Substitutions in a minibinder against a Verrucomicrobiota nucleotidyltransferase

The target is a nucleotidyltransferase from Verrucomicrobiota.

Target sequence: MKNKHTILQIIRGIEPEIRDFGVANLWMFGSAARDETIIHDVDFLVEFVDRPSFMAFMNLKFFLEEKIGMPVDLFTKQSCPDRFMRRIKSDLLHVA

Starting binder sequence: SSISDPESRREIERILRILQARMEEIAEGFFDYNELADAVLEAVGDEDEELDEIEERILRLQNRILDAGYRIIRALRKLLQ

Computed backbone of the complex, before any changes:
Amino acid sequence: MKNKHTILQIIRGIEPEIRDFGVANLWMFGSAARDETIIHDVDFLVEFVDRPSFMAFMNLKFFLEEKIGMPVDLFTKQSCPDRFMRRIKSDLLHVA
Amino acid sequence: SSISDPESRREIERILRILQARMEEIAEGFFDYNELADAVLEAVGDEDEELDEIEERILRLQNRILDAGYRIIRALRKLLQ
């Protein structure tokens, strides 16, 4: 189990690889972004330069899981419902 | 360890193509569902915490389903390497 600071350090170290997946922007949200005492999963919102295939989307998700060593839920900005976006907006932390 | 039998390799490659196409269709269907559900909820205009929790639960279940399909695809690809 890792904390917010450690997760952010990992992301900074892999930013070039994240870009190679075609990522324009990446945000963290949820318990990790709020730096809660117990973080079981890491939530990311991603904006791709171009709409990804299923495989491209999932390759990024698993890459992040492998590097962070924690389960990841990944949501695309383009496919995320407006109602859900409004609920997470206050948590959004731009990480790449 | 990889599969070396030519007929077995061809069959795995065929299954991979079908499975990837089906997972692409599922992901697109989730995208379409989310867009329609959002439009309905916006039209109703009702702020309801239970509906918010249900919406989030659906989105996270979608992640689980895509994850399972992806893991099967990766496992099959390993047999060819």
């Amino acid at each position: 189990m890792k904390n917010k600071h450690t997760i952010l350090q990992i992301i900074r170290g892999i930013e070039p690889e994240i870009r190679d997946f075609g990522v324009a922007n990446l945000w963290m949200f949820g318990s990790a972004a709020r730096d809660e005492t117990i973080i079981h999963d890491v939530d990311f919102l991603v904006e791709f330069v171009d709409r990804p295939s299923f495989m491209a989307f999932m390759n990024l998700k698993f890459f992040l899981e492998e590097k962070i060593g924690m389960p990841v839920d990944l949501f695309t900005k383009q496919s995320c419902p407006d109602r859900f976006m409004r609920r997470i907006k206050s948590d959004l932390l731009h990480v790449a | 360890s990889s599969i070396s039998d030519p007929e077995s390799r061809r069959e795995i490659e065929r299954i991979l193509r079908i499975l990837q196409a089906r997972m692409e269709e599922i992901a697109e269907g989730f995208f379409d569902y989310n867009e329609l559900a959002d439009a309905v909820l916006e039209a109703v205009g009702d702020e309801d915490e239970e509906l918010d929790e249900i919406e989030e639960r659906i989105l996270r279940l979608q992640n689980r389903i895509l994850d399972a399909g992806y893991r099967i695809i990766r496992a099959l690809r390993k047999l060819l390497q």

The structures and binding effects described here, however plausible, are computed predictions and have not been measured.

In round 1, the binder with L66Y is predicted to bind the target more avidly than the starting design. On binder helix 2, L66 rests against target F54 and M58. Tyrosine keeps both contacts and also reaches target F57, so the larger aromatic ring probably covers this hydrophobic patch more completely. L66Y is carried forward.

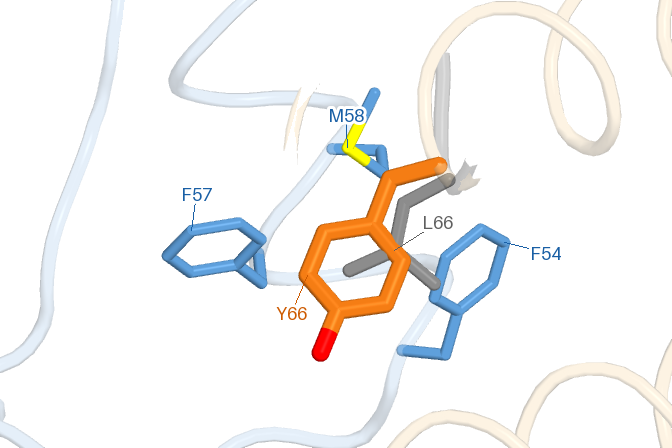
L66Y beside target F54, F57 and M58, with the old side chain in gray, the new one in orange and target residues in blue. Dashes in these pictures mark polar contacts in a single prediction; the description keeps to bonds found in a majority of the models.

In round 2, predicted binding after E55R+R60A is far weaker than for the best design so far. Both positions lie on binder helix 2. Alanine removes the salt bridges from binder R60 to target D43 and D73, while arginine at 55 stays against target P81 but loses target R83. The binder also shifts on the target. Lost charge pairing is a plausible cause, although this round cannot divide the cost between the substitutions. Neither is kept.

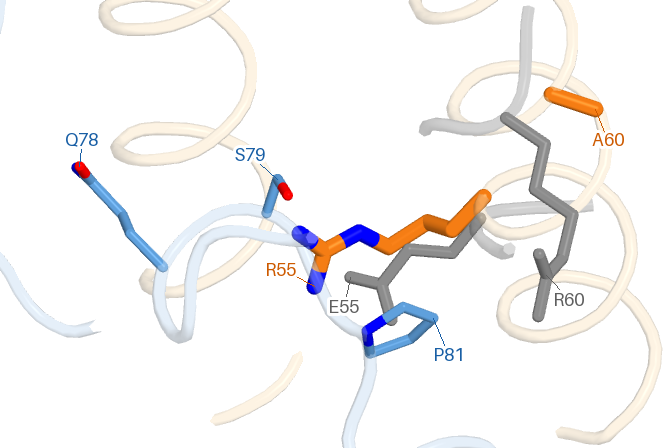
E55R+R60A near target Q78, S79 and P81, with the old binder laid onto the new pose.

As for V44L in round 3, the modelled binder ends up binding about as well as before. Neither valine nor leucine at this helix 1 position makes a lasting contact with the target, so the extra carbon appears to add nothing to the interface. The binder retains V44.

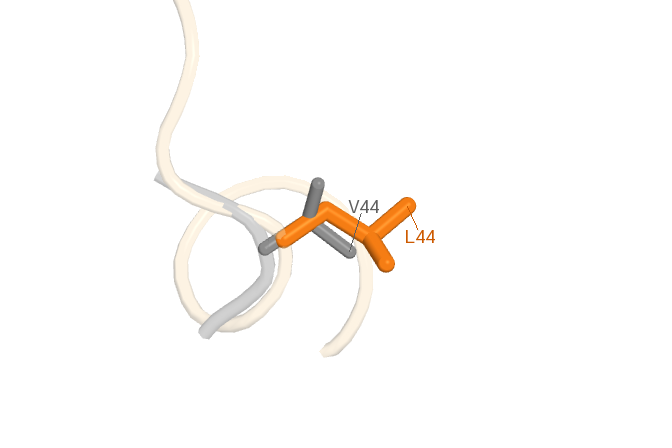
V44L, with no target residue close enough to be drawn.

If the binder takes on L59A, as in round 4, its engagement with the target is expected to be impaired. L59 on binder helix 2 lies against target F75, P81 and F84. Alanine still touches the phenylalanines but no longer reaches the proline, and some polar contacts rearrange elsewhere. A methyl group probably fills this nonpolar site too poorly, even with binder N34 now meeting target P81. L59 stays.

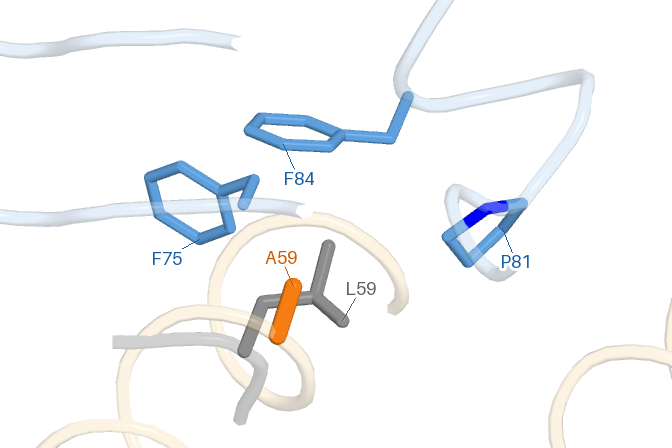
L59A with target F75, P81 and F84.

If E42H is made, in round 5, the binder is predicted to bind the target equally well. E42 on binder helix 1 forms a salt bridge with target R86, whereas histidine has no stable partner. The bridge seems to contribute little, as is common for ion pairs exposed to water. The substitution is not adopted.

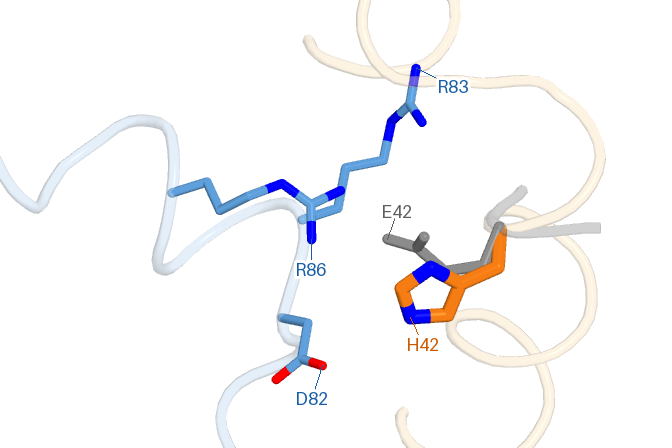
E42H with target D82, R83 and R86.

The E24Q+A27F variant of round 6 binds the target better in the prediction. On binder helix 1, A27 only grazes target F54, while phenylalanine lies across target P52, S53, F54 and F57. Glutamine at 24 gives up the glutamate's packing against target F54 but keeps the hydrogen bond to its backbone and the contact with target S53. Binder F31 also gains a contact with target R51. The added aromatic surface is an attractive explanation, though this round does not separate the substitutions. Both join L66Y in the best design so far.

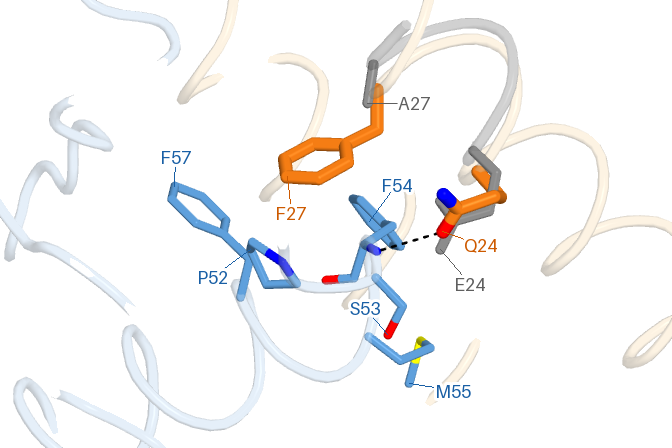
E24Q+A27F with target P52, S53, F54, M55 and F57.

In round 7, the binder with E55R alone is expected to bind less avidly than the best design so far. As in round 2, the side chain keeps its contact with target P81 and loses that with target R83. Replacing an acid with a positive charge beside that arginine is probably unfavorable. The loss is smaller than for E55R+R60A, which suggests that R60A added to the earlier damage, although the parent designs differ. E55 is retained.

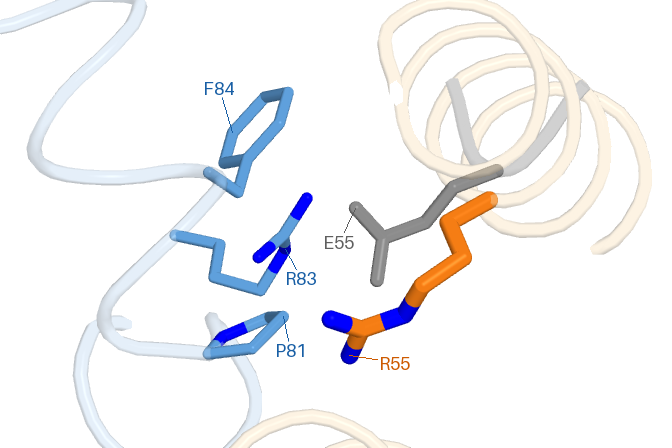
E55R with target P81, R83 and F84.

Computed binding after M23F, in round 8, is about the same. Methionine and phenylalanine at this helix 1 position both lean on target F54. The ring finds no further partner, and a new hydrogen bond from the backbone of binder D48 to target R83 brings no evident benefit. M23 remains.

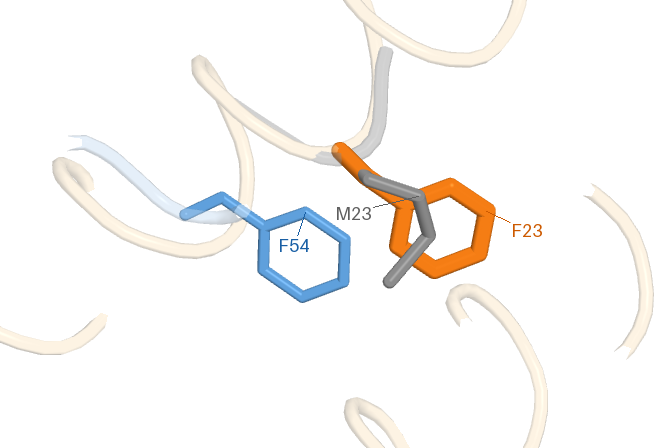
M23F beside target F54.

With R71Q in round 9, the binder ends up with much the same predicted binding. R71 on binder helix 2 touches target F62 and E65 in the starting design, but it has no persistent contact in the best design so far. Glutamine has none either, so removing the charge appears to cost nothing. The substitution is set aside.

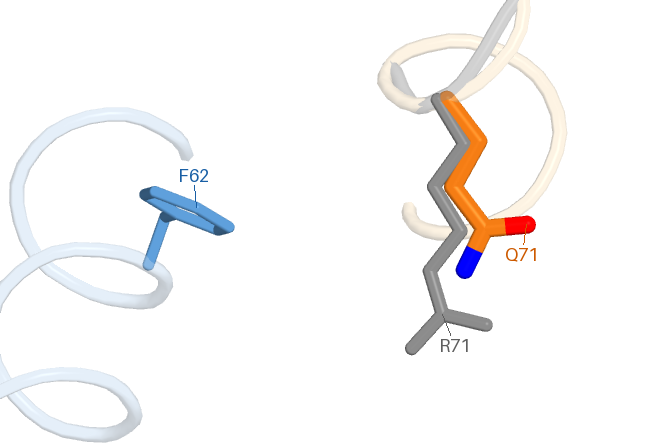
R71Q near target F62.

If the binder takes on E42D+N63A, in round 10, its modelled engagement is impaired. N63 on binder helix 2 sits against target D73 and hydrogen bonds to the backbone of target L74, and alanine does neither. Aspartate at 42 loses the bridge to target R86 and lies near the like charge of target D82. Binder R64 also loses its bridge to target D73. Since E42H gives up the R86 bridge without penalty, the lost contacts around binder N63 or the new repulsion are likelier causes. Both substitutions are dropped.

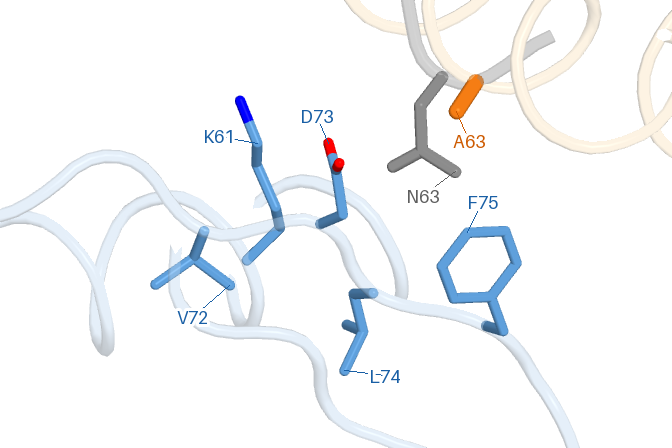
N63A with target K61, V72, D73, L74 and F75.

If L59I+D67W is made, in round 11, the binder is predicted to bind worse. Isoleucine at 59 keeps target F75 and P81 but loses F84, perhaps because it branches closer to the backbone. Further along binder helix 2, tryptophan trades the salt bridge between D67 and target K61 for contact with target M58. The bridge from binder R64 to target D73 disappears again. Either substitution could be responsible, and neither is kept.

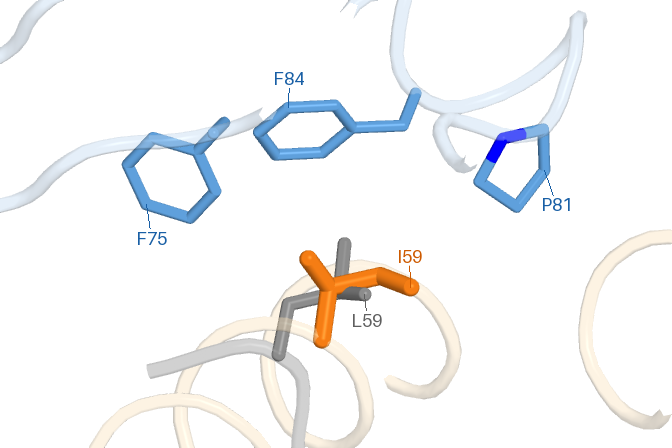
L59I with target F75, P81 and F84.

The E56K variant of round 12 is computed to bind the target worse. E56 on binder helix 2 rests on target F84 and pairs with target R87, while lysine only brushes them. The charge reversal removes a salt bridge and puts a positive group by an arginine-rich stretch of the target, which probably explains the loss. E56 stays.

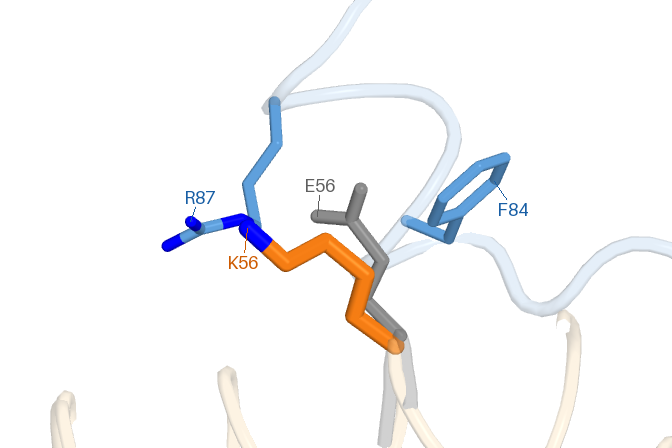
E56K with target F84 and R87.

In round 13, the binder with F27V is expected to bind less avidly than the best design so far. Valine keeps target F54 but falls short of P52, S53 and F57. Nearby, binder Q24 loses target S53, binder F31 loses target R51, and binder Y66 loses target F57. Because Q24 is still present, this result isolates the value of the phenylalanine, which seems both to cover the patch and to support its neighbors. F27 is retained.

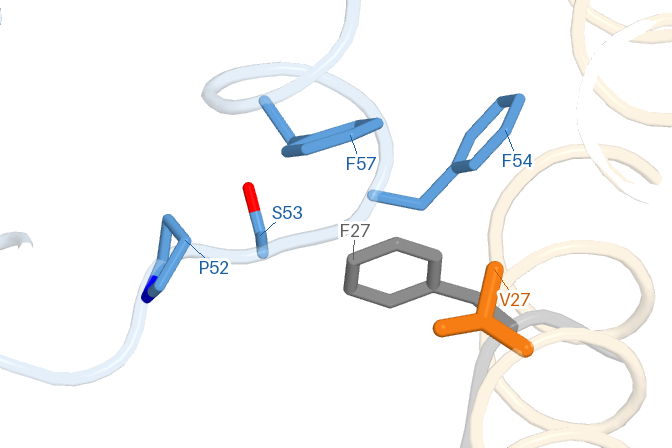
F27V with target P52, S53, F54 and F57.

Predicted binding after R77K, in round 14, is essentially unchanged. Near the end of binder helix 2, arginine and lysine each make only glancing contact with target M55. The exchange preserves the charge at what appears to be the rim of the interface. It is not carried forward.

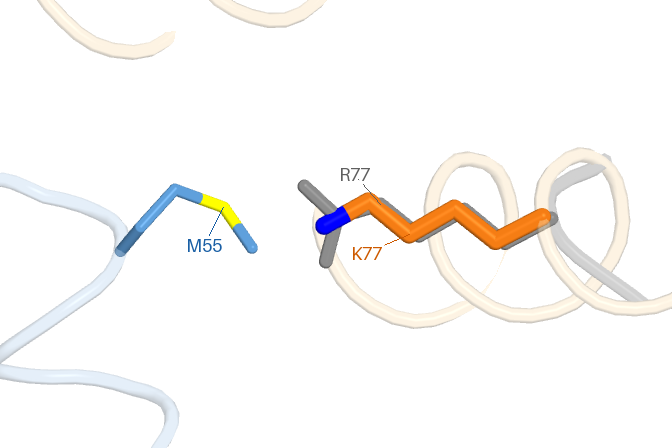
R77K near target M55.

As for F27Q+D67G in round 15, the modelled binder ends up binding worse. Glutamine at 27, like valine, keeps only target F54. Glycine at 67 loses the bridge to target K61, scarcely reaches target M58 and may also destabilize the helix. Round 13 makes the missing ring a likely contributor, but the share due to D67G is unknown. The pair is discarded.

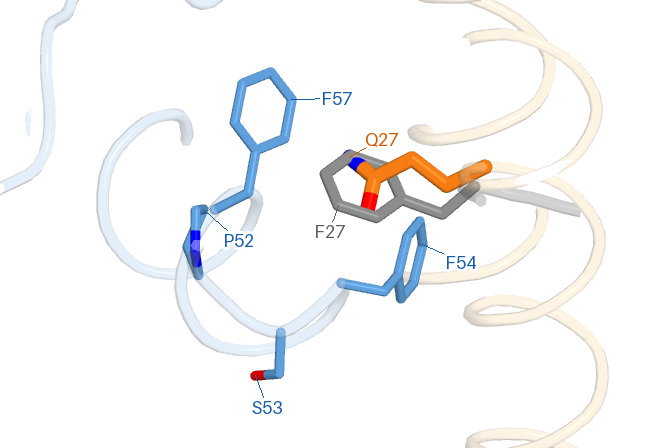
F27Q with target P52, S53, F54 and F57.

If the binder takes on M23Y, in round 16, its engagement is predicted to be preserved. Tyrosine contacts target F54 as methionine does, and its hydroxyl gains no hydrogen bond to the target. Together with M23F, this suggests that several large side chains serve equally here. M23 is left in place.

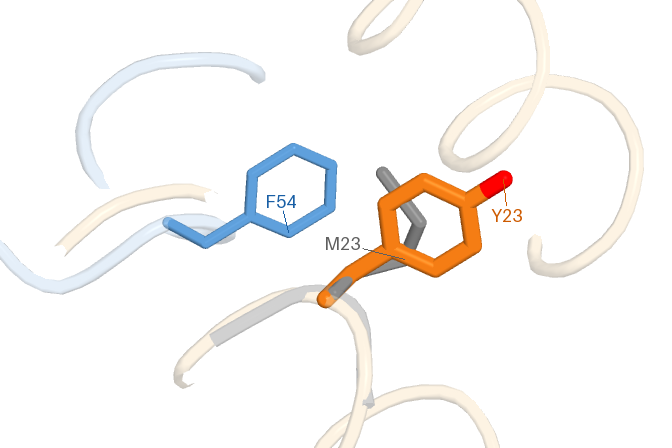
M23Y beside target F54.

If F31Y+E53Q is made, in round 17, the binder is expected to bind equally well. On binder helix 1, tyrosine keeps the contacts of F31 with target R51, T76 and S79, adds target Q78 and hydrogen bonds to T76. On binder helix 2, glutamine loses the marginal contact of E53 with target R87, while binder E55 gains a bridge to that arginine. The contacts do not explain why these additions bring no gain. Neither substitution is adopted.

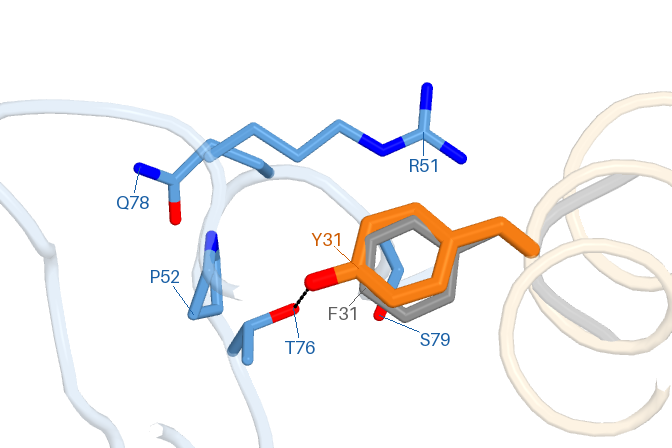
F31Y with target R51, P52, T76, Q78 and S79.

The D38G variant of round 18 binds about as well in the prediction. D38 on binder helix 1 lies against target P81 and D82 and hydrogen bonds to the backbone of target D82 and R83, whereas glycine merely skims P81. Relief of the repulsion from target D82 may offset the lost bonds. Target R87 also exchanges its bridge with binder E56 for one with binder E55. D38 is retained.

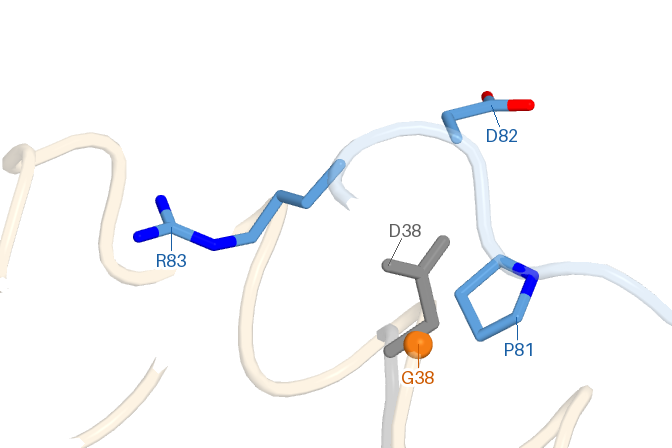
D38G with target P81, D82 and R83.

In round 19, the binder with E42P+D67W is predicted to bind less avidly than the best design so far. Proline removes the bridge to target R86 and may distort binder helix 1, consistent with the rearranged contacts around the adjoining loop. Tryptophan lies against target K61 without the aspartate's charge pairing, and binder R64 loses its bridge to target D73. The effects cannot be separated, and both substitutions are rejected.

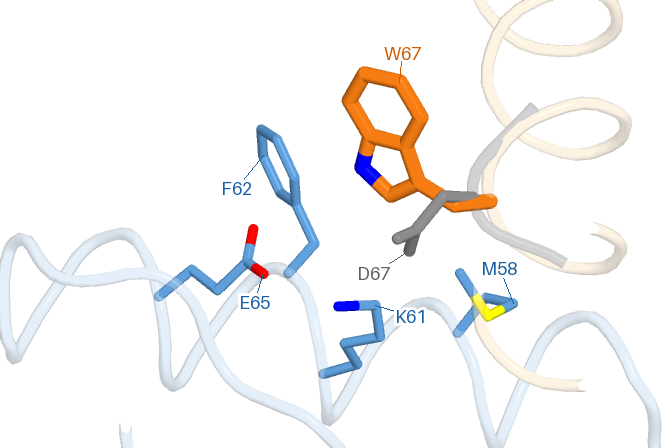
D67W with target M58, K61, F62 and E65.

The best design overall carries E24Q+A27F+L66Y. It is predicted to bind better than the starting design, and its interface is modelled with confidence.

Final binder sequence: SSISDPESRREIERILRILQARMQEIFEGFFDYNELADAVLEAVGDEDEELDEIEERILRLQNRIYDAGYRIIRALRKLLQ

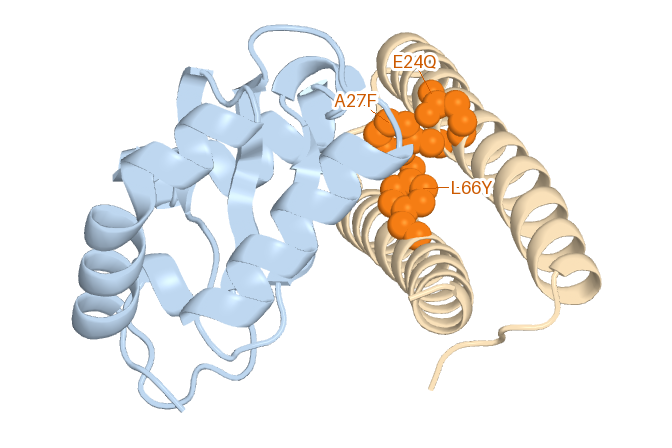
The final complex, with the target in pale blue, the binder in pale orange and the side chains of E24Q+A27F+L66Y as orange spheres.

The predictions favor a binder that covers the hydrophobic patch around target F54, F57 and M58 with aromatic side chains, namely phenylalanine at binder position 27 and tyrosine at 66. Binder Y70 lies on the same patch but is untested, and binder Q24 supplies a hydrogen bond to the target backbone, as glutamate also does. At binder position 59, leucine is favored for spanning target F75, P81 and F84.

Around these nonpolar contacts, the predictions favor complementary charge, with acids at binder positions 55 and 56 facing target R83 and R87. Binder R60 against target D43 and D73, binder N63 against the backbone of target L74, and binder D67 against target K61 also appear worth keeping, though the evidence comes only from paired substitutions. The changes to avoid are smaller side chains at 27 or 59 and positive charge at 55 or 56. Binder positions 23, 31, 38, 44, 53, 71 and 77 tolerate the substitutions tried without predicted gain. Position 42 tolerates histidine, while aspartate and proline there occur only in pairs predicted to bind worse.